Designing a minibinder for a nitroreductase domain-containing protein

The target is a nitroreductase domain-containing protein from Actinomycetota.

Target sequence: MPGQERPASALATMRRRRMHREFEPAPIDEETLRTLAWAATRAPAGGNQVSRFLLVVKDPRLVRTIVDVTPSYIGTLPAAIIVIATDVDQAETQMGAQGRDQLSRLDAGAAAENVALAAVELGIGCYLFRCANEAALRVVLDLPASVRVEFLAAVGHPVASPMPAPKAPPQIVYVDRWEGERWEVTPP

Starting binder, the first template: SEAEAAEEAFVRRIFEGSLEFLRDKRGYSPARLAEAERRYQRWLARAKANGEDLLLSQNVWIKKLLSE

The predicted pose of the binder on its target:
């Protein structure tokens, strides 16, 4: 193979992943946005036909509207927002009430994390958030009644001098049973 | 014009969604919702009189409302 660099390992990517609340104003090119959206589609989903849908919002008027109707901690305007949504009628048809109410939300979480990890590899800042102002968001996105927004990924070019990422405290990991043997896990 | 009426309707619907959020998730009383409605109407009148882009003008105003 030519002497190109190898992709970072998944563990190295996970170590570097952080939330970015500040973005440079430059747009993200379409190929990069397509790759971020593709990453979400690679997350597992229950059922044969997925009820998970993606919207890539890159119109600056709509991006600003979403940020401004959302009670969130985004510090500056992202270049785009990737919306992860469920068609709840399809989810119910495919997997019943648990598909509609629970499993589709878990599926959306997996998709959102894939976007965040892909963003690390692509040098893109990412902030995952939900919009509690759901009724306004549905209007902004012109969603049909059966479509529910699960998660949003604000994406943009990271600022040159971001706030330092806080160090997460060690997580408690129990072995075999709740409050059984504890493992202290540290980054590899 | 028809485009202006459509934009005003779009902006109105976003505000109505935000009233639903304030009522259901923030517990606003009917009196607080009525005050939010009066503030909306005052903002709308000013924005139209000044020839402002209604969506961009509402974004600033509604962000303040939701942060209270």

All structures and binding outcomes here are computed predictions, not measurements.

Problem 1. Could the binder edit N59->K cost it some of its grip on the target?

Solution. Yes, the predicted grip loosens greatly. N59, on binder helix 3, hydrogen-bonds to target T65 and rests against T65 and D68, whereas the variant cannot be placed reliably. Lysine may be too long for this spot, despite the nearby negative charge.

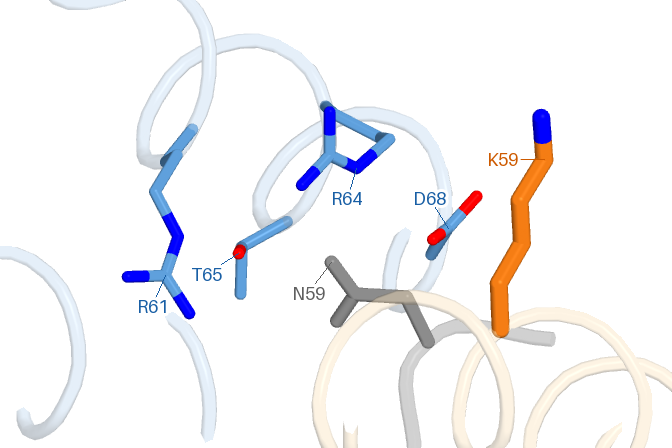
N59->K beside target R61, R64, T65 and D68, with the old side chain gray, the new one orange and target residues blue. Throughout, dashed lines are the polar contacts of just the one model drawn; a bond that most other predictions lack is treated as absent in the text.

Problem 2. Is predicted binding lower or higher after I14->L, D53->H and L56->M?

Solution. Much lower, with no dependable binding position. In the template, I14 on helix 1 meets target V139 and V140, loop residue D53 forms a salt bridge with target R61, and L56 grazes target R61 and R64. Altered packing or lost charge could be responsible.

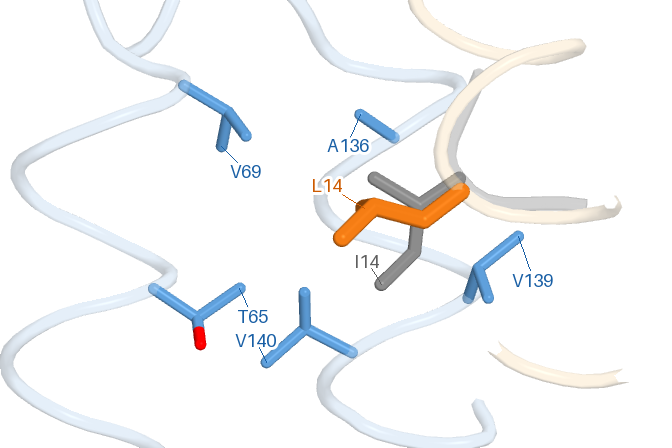
I14->L among target T65, V69, A136, V139 and V140.

Problem 3. Quick check on F10->M, F21->L and L55->Q: gain, loss, or wash?

Solution. A large predicted loss, leaving the interface uncertain. Binder F10 covers target V139 and V140, F21 lies against target P71, A132 and N133, and L55 leans on target R61. Replacing both rings and making position 55 polar probably erodes hydrophobic packing.

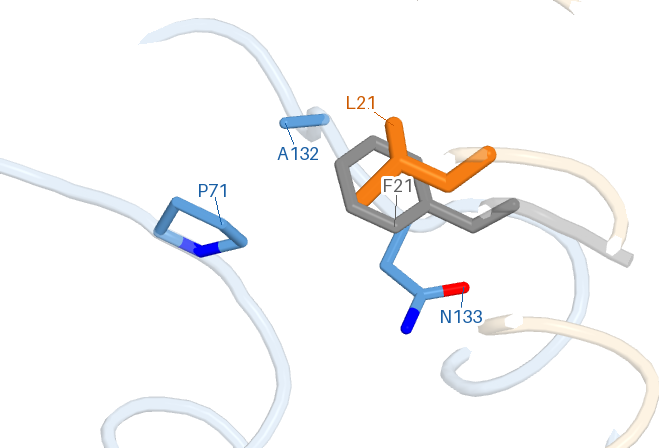
F21->L beside target P71, A132 and N133.

Problem 4. Does the binder bind the target better with F10->H?

Solution. No, it is predicted to bind worse, and its placement becomes doubtful. Histidine keeps a ring but is smaller and more polar, which likely suits target V139 and V140 less well.

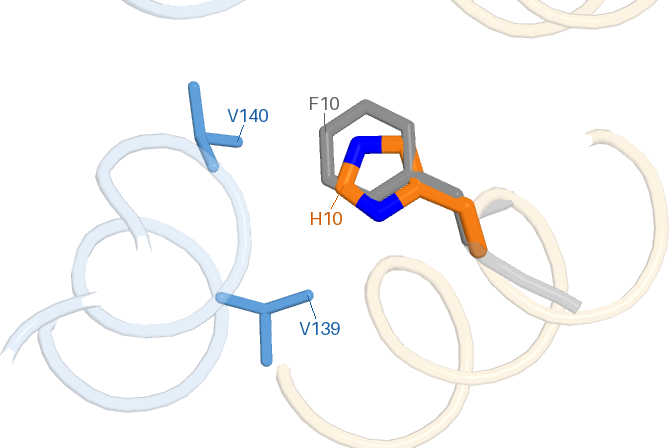
F10->H beside target V139 and V140.

Problem 5. Could G17->I weaken the binder's hold?

Solution. Yes, the modelled hold weakens sharply, and no clear arrangement emerges. G17, on binder helix 1, only skims target N133, A135 and A136. Having no side chain probably lets the helix approach closely, and isoleucine would crowd that gap.

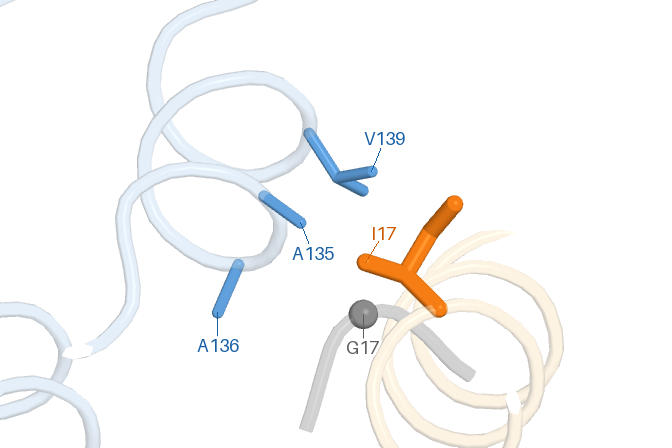
G17->I facing target A135, A136 and V139.

Problem 6. Is binding expected to be lower or higher after F10->K, I14->T and V60->I?

Solution. Far lower, with no trustworthy fit. Binder V60 only brushes target D68, so the likelier cause is putting charged and polar groups against target V139 and V140, though the edits are not separated.

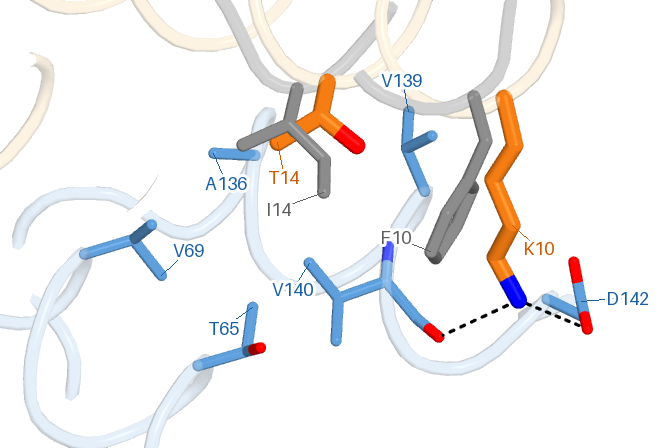
I14->T and F10->K near target T65, V69, A136, V139, V140 and D142.

Problem 7. Is R13->K a gain, a loss, or a wash?

Solution. A predicted wash, so the template keeps R13. Either side chain reaches from binder helix 1 to lie against target V139, suggesting that the carbon stem they share supplies the contact.

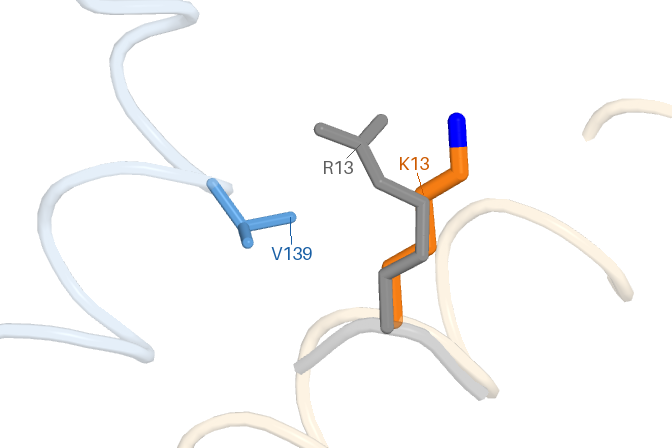
R13->K beside target V139.

Problem 8. Does the binder do better with E20->Y, R26->H and D53->Y?

Solution. No, computed binding is far worse, and the new contacts are unclear. In the template, E20 touches target A135 and R26 lightly meets target P71. Losing the charge that pairs binder D53 with target R61 may hurt, as may the added bulk.

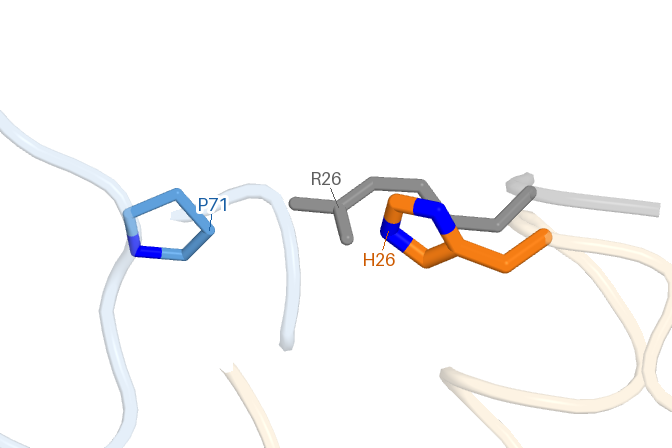
R26->H near target P71.

Problem 9. Could I14->M cost the binder some grip?

Solution. Yes, the predicted grip loosens greatly, with no reliable placement. Methionine is hydrophobic too, so the surface at target V139 and V140 seems to favor isoleucine's compact, branched shape.

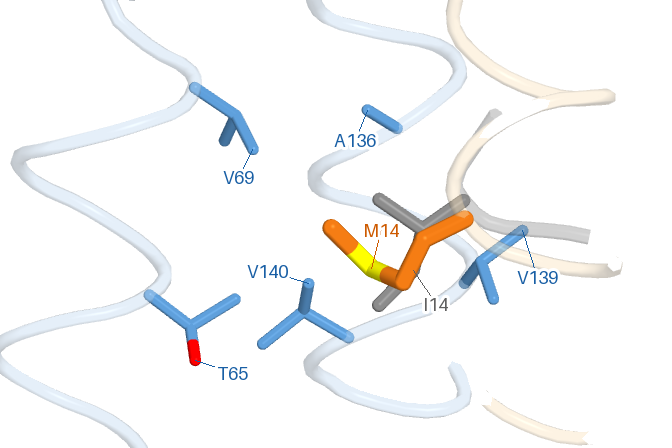
I14->M among target T65, V69, A136, V139 and V140.

Problem 10. Is modelled binding lower or higher after I14->K?

Solution. Much lower, and no convincing complex forms. Lysine would bring a charge against target V139 and V140, where shedding its surrounding water is probably costly.

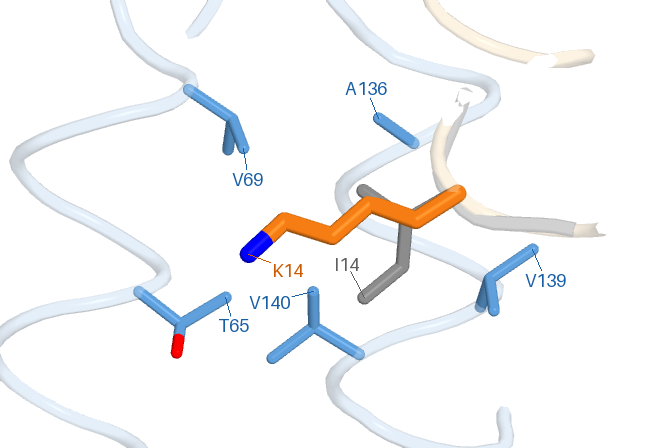
I14->K laid onto the earlier design's pose, with target T65, V69, A136, V139 and V140.

Problem 11. Quick check on R13->K, F21->Y and N59->I: gain, loss, or wash?

Solution. A large predicted loss, with the binding position unresolved. R13->K alone is neutral, which points toward the other edits. Isoleucine cannot make binder N59's hydrogen bond to target T65, but this trial cannot separate that from the added tyrosine hydroxyl.

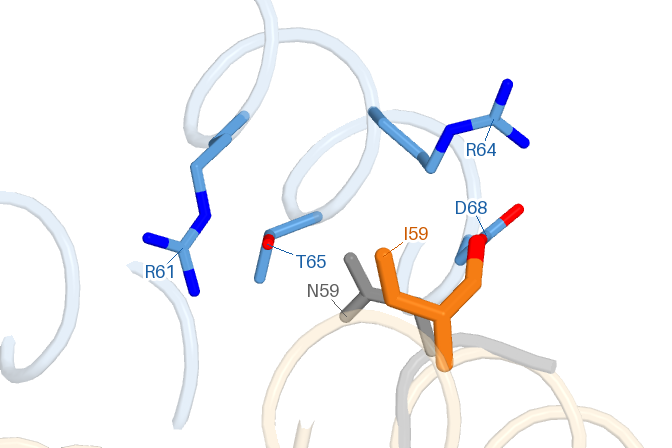
N59->I beside target R61, R64, T65 and D68.

Problem 12. Does the binder bind better with F10->G, R13->G and F21->W?

Solution. No, the prediction is far worse and offers no dependable interface. The glycines remove side chains that cover target V139 and may destabilize binder helix 1, while tryptophan may be too large beside target P71.

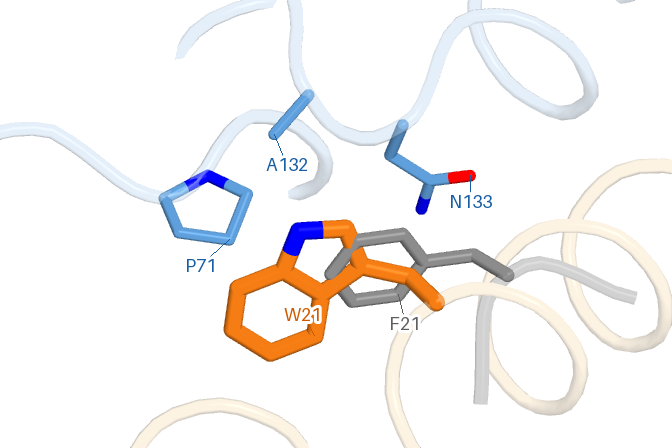
F21->W beside target P71, A132 and N133.

Problem 13. Could F21->Y alone loosen the binder's grip?

Solution. No, the predicted grip tightens greatly, and this design becomes the template. Tyrosine meets target P71, A132 and N133 just as phenylalanine does, so the contacts do not explain the gain. Its hydroxyl may suit these partly polar loops. N59->I now looks the likeliest cause of the loss in trial 11.

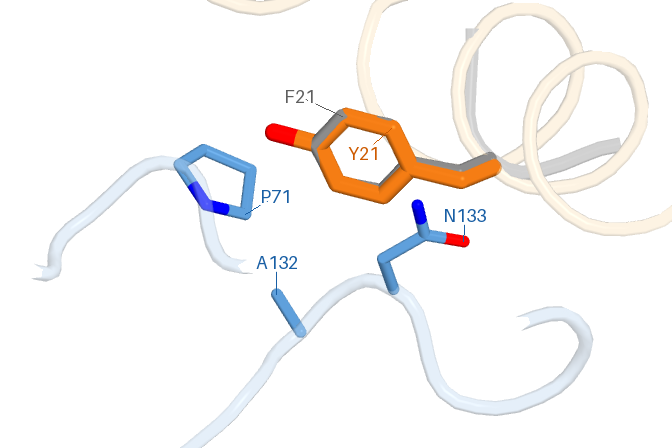
F21->Y beside target P71, A132 and N133.

Problem 14. Is computed binding lower or higher after Y21->V?

Solution. Far lower, with uncertain placement, so the template keeps Y21. Valine is probably too short to span target P71, A132 and N133 as the ring does.

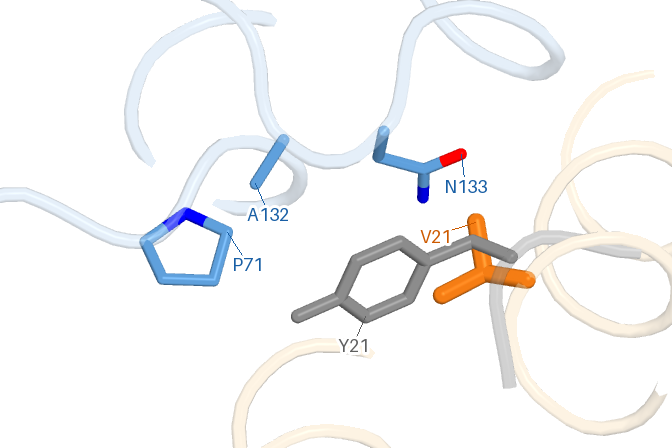
Y21->V beside target P71, A132 and N133.

Problem 15. Is S67->N a gain, a loss, or a wash?

Solution. A predicted gain, and N67 joins the template. At the end of binder helix 3, serine has no lasting target contact, while asparagine hydrogen-bonds to the backbone of target S72, probably thanks to its longer reach. Binder K25 also gains a hydrogen bond to the backbone of target A132.

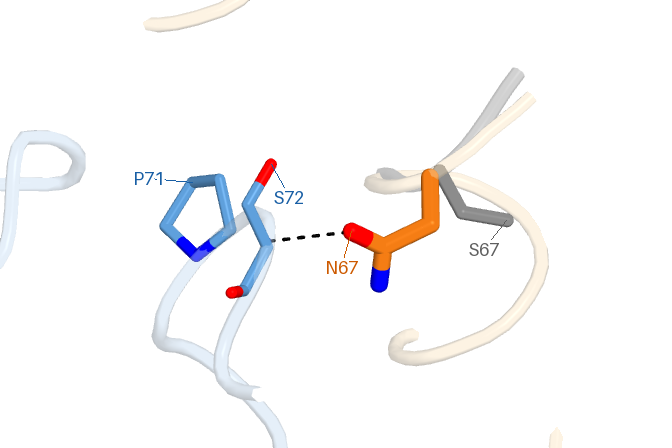
S67->N near target P71 and S72.

Problem 16. Does the binder bind better with R13->Y?

Solution. No, predicted binding is far worse, without a credible fit, and the template stands. Flexible arginine and lysine can both lie along target V139, whereas a rigid ring may not fit there.

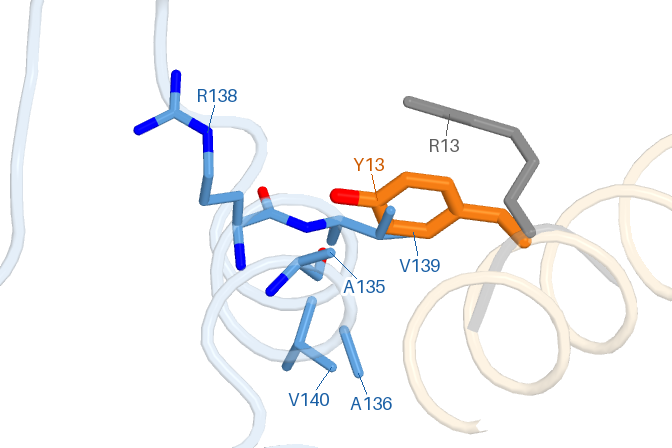
R13->Y laid onto the earlier design's pose, with target A135, A136, R138, V139 and V140.

Problem 17. Could Q41->E, W43->M and Q58->F cost the binder some grip?

Solution. No, the modelled grip tightens, and all three edits are kept. Binder positions 41 and 43 on helix 2 and 58 on helix 3 make no consistent target contact before or after, but binder L56 now settles against target R64. The edits may adjust how the binder's helices sit together, though none can be credited individually.

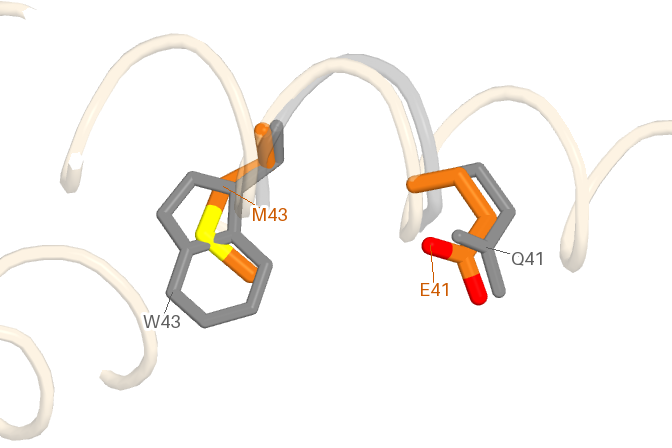
Q41->E and W43->M, with no target residue close enough to be drawn.

The best design carries F21->Y, Q41->E, W43->M, Q58->F and S67->N. It is predicted to bind far better than the start, through a confidently modelled interface.

Final sequence: SEAEAAEEAFVRRIFEGSLEYLRDKRGYSPARLAEAERRYERMLARAKANGEDLLLSFNVWIKKLLNE

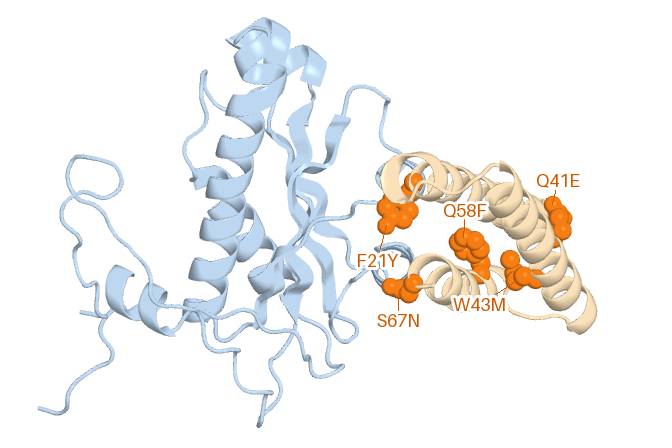
The whole final complex, with the target pale blue, the binder pale orange and side chains that differ from the start as orange spheres.

On binder helix 1, the predictions favor hydrophobic side chains of particular shapes: F10 against target L62, V139 and V140, and I14 against the same valines. They also favor glycine at 17, a flexible arginine or lysine at 13, and tyrosine at 21 against target P71, A132 and N133.

Around that patch, the favored design uses polar and charged partners. Binder N59 hydrogen-bonds to target T65, N67 to the backbone of target S72, and S18 to target N133. Binder E7 and D53 pair with target R61, and binder K63 with target D68. Binder E20, L55, L56 and L66 add packing, though of these surrounding positions only 59 and 67 are tested alone.

The predictions argue against polar groups facing the target's valines, reshaping binder position 14, bulk at 17, tyrosine at 13, a small side chain at 21, and giving up the asparagine at 59.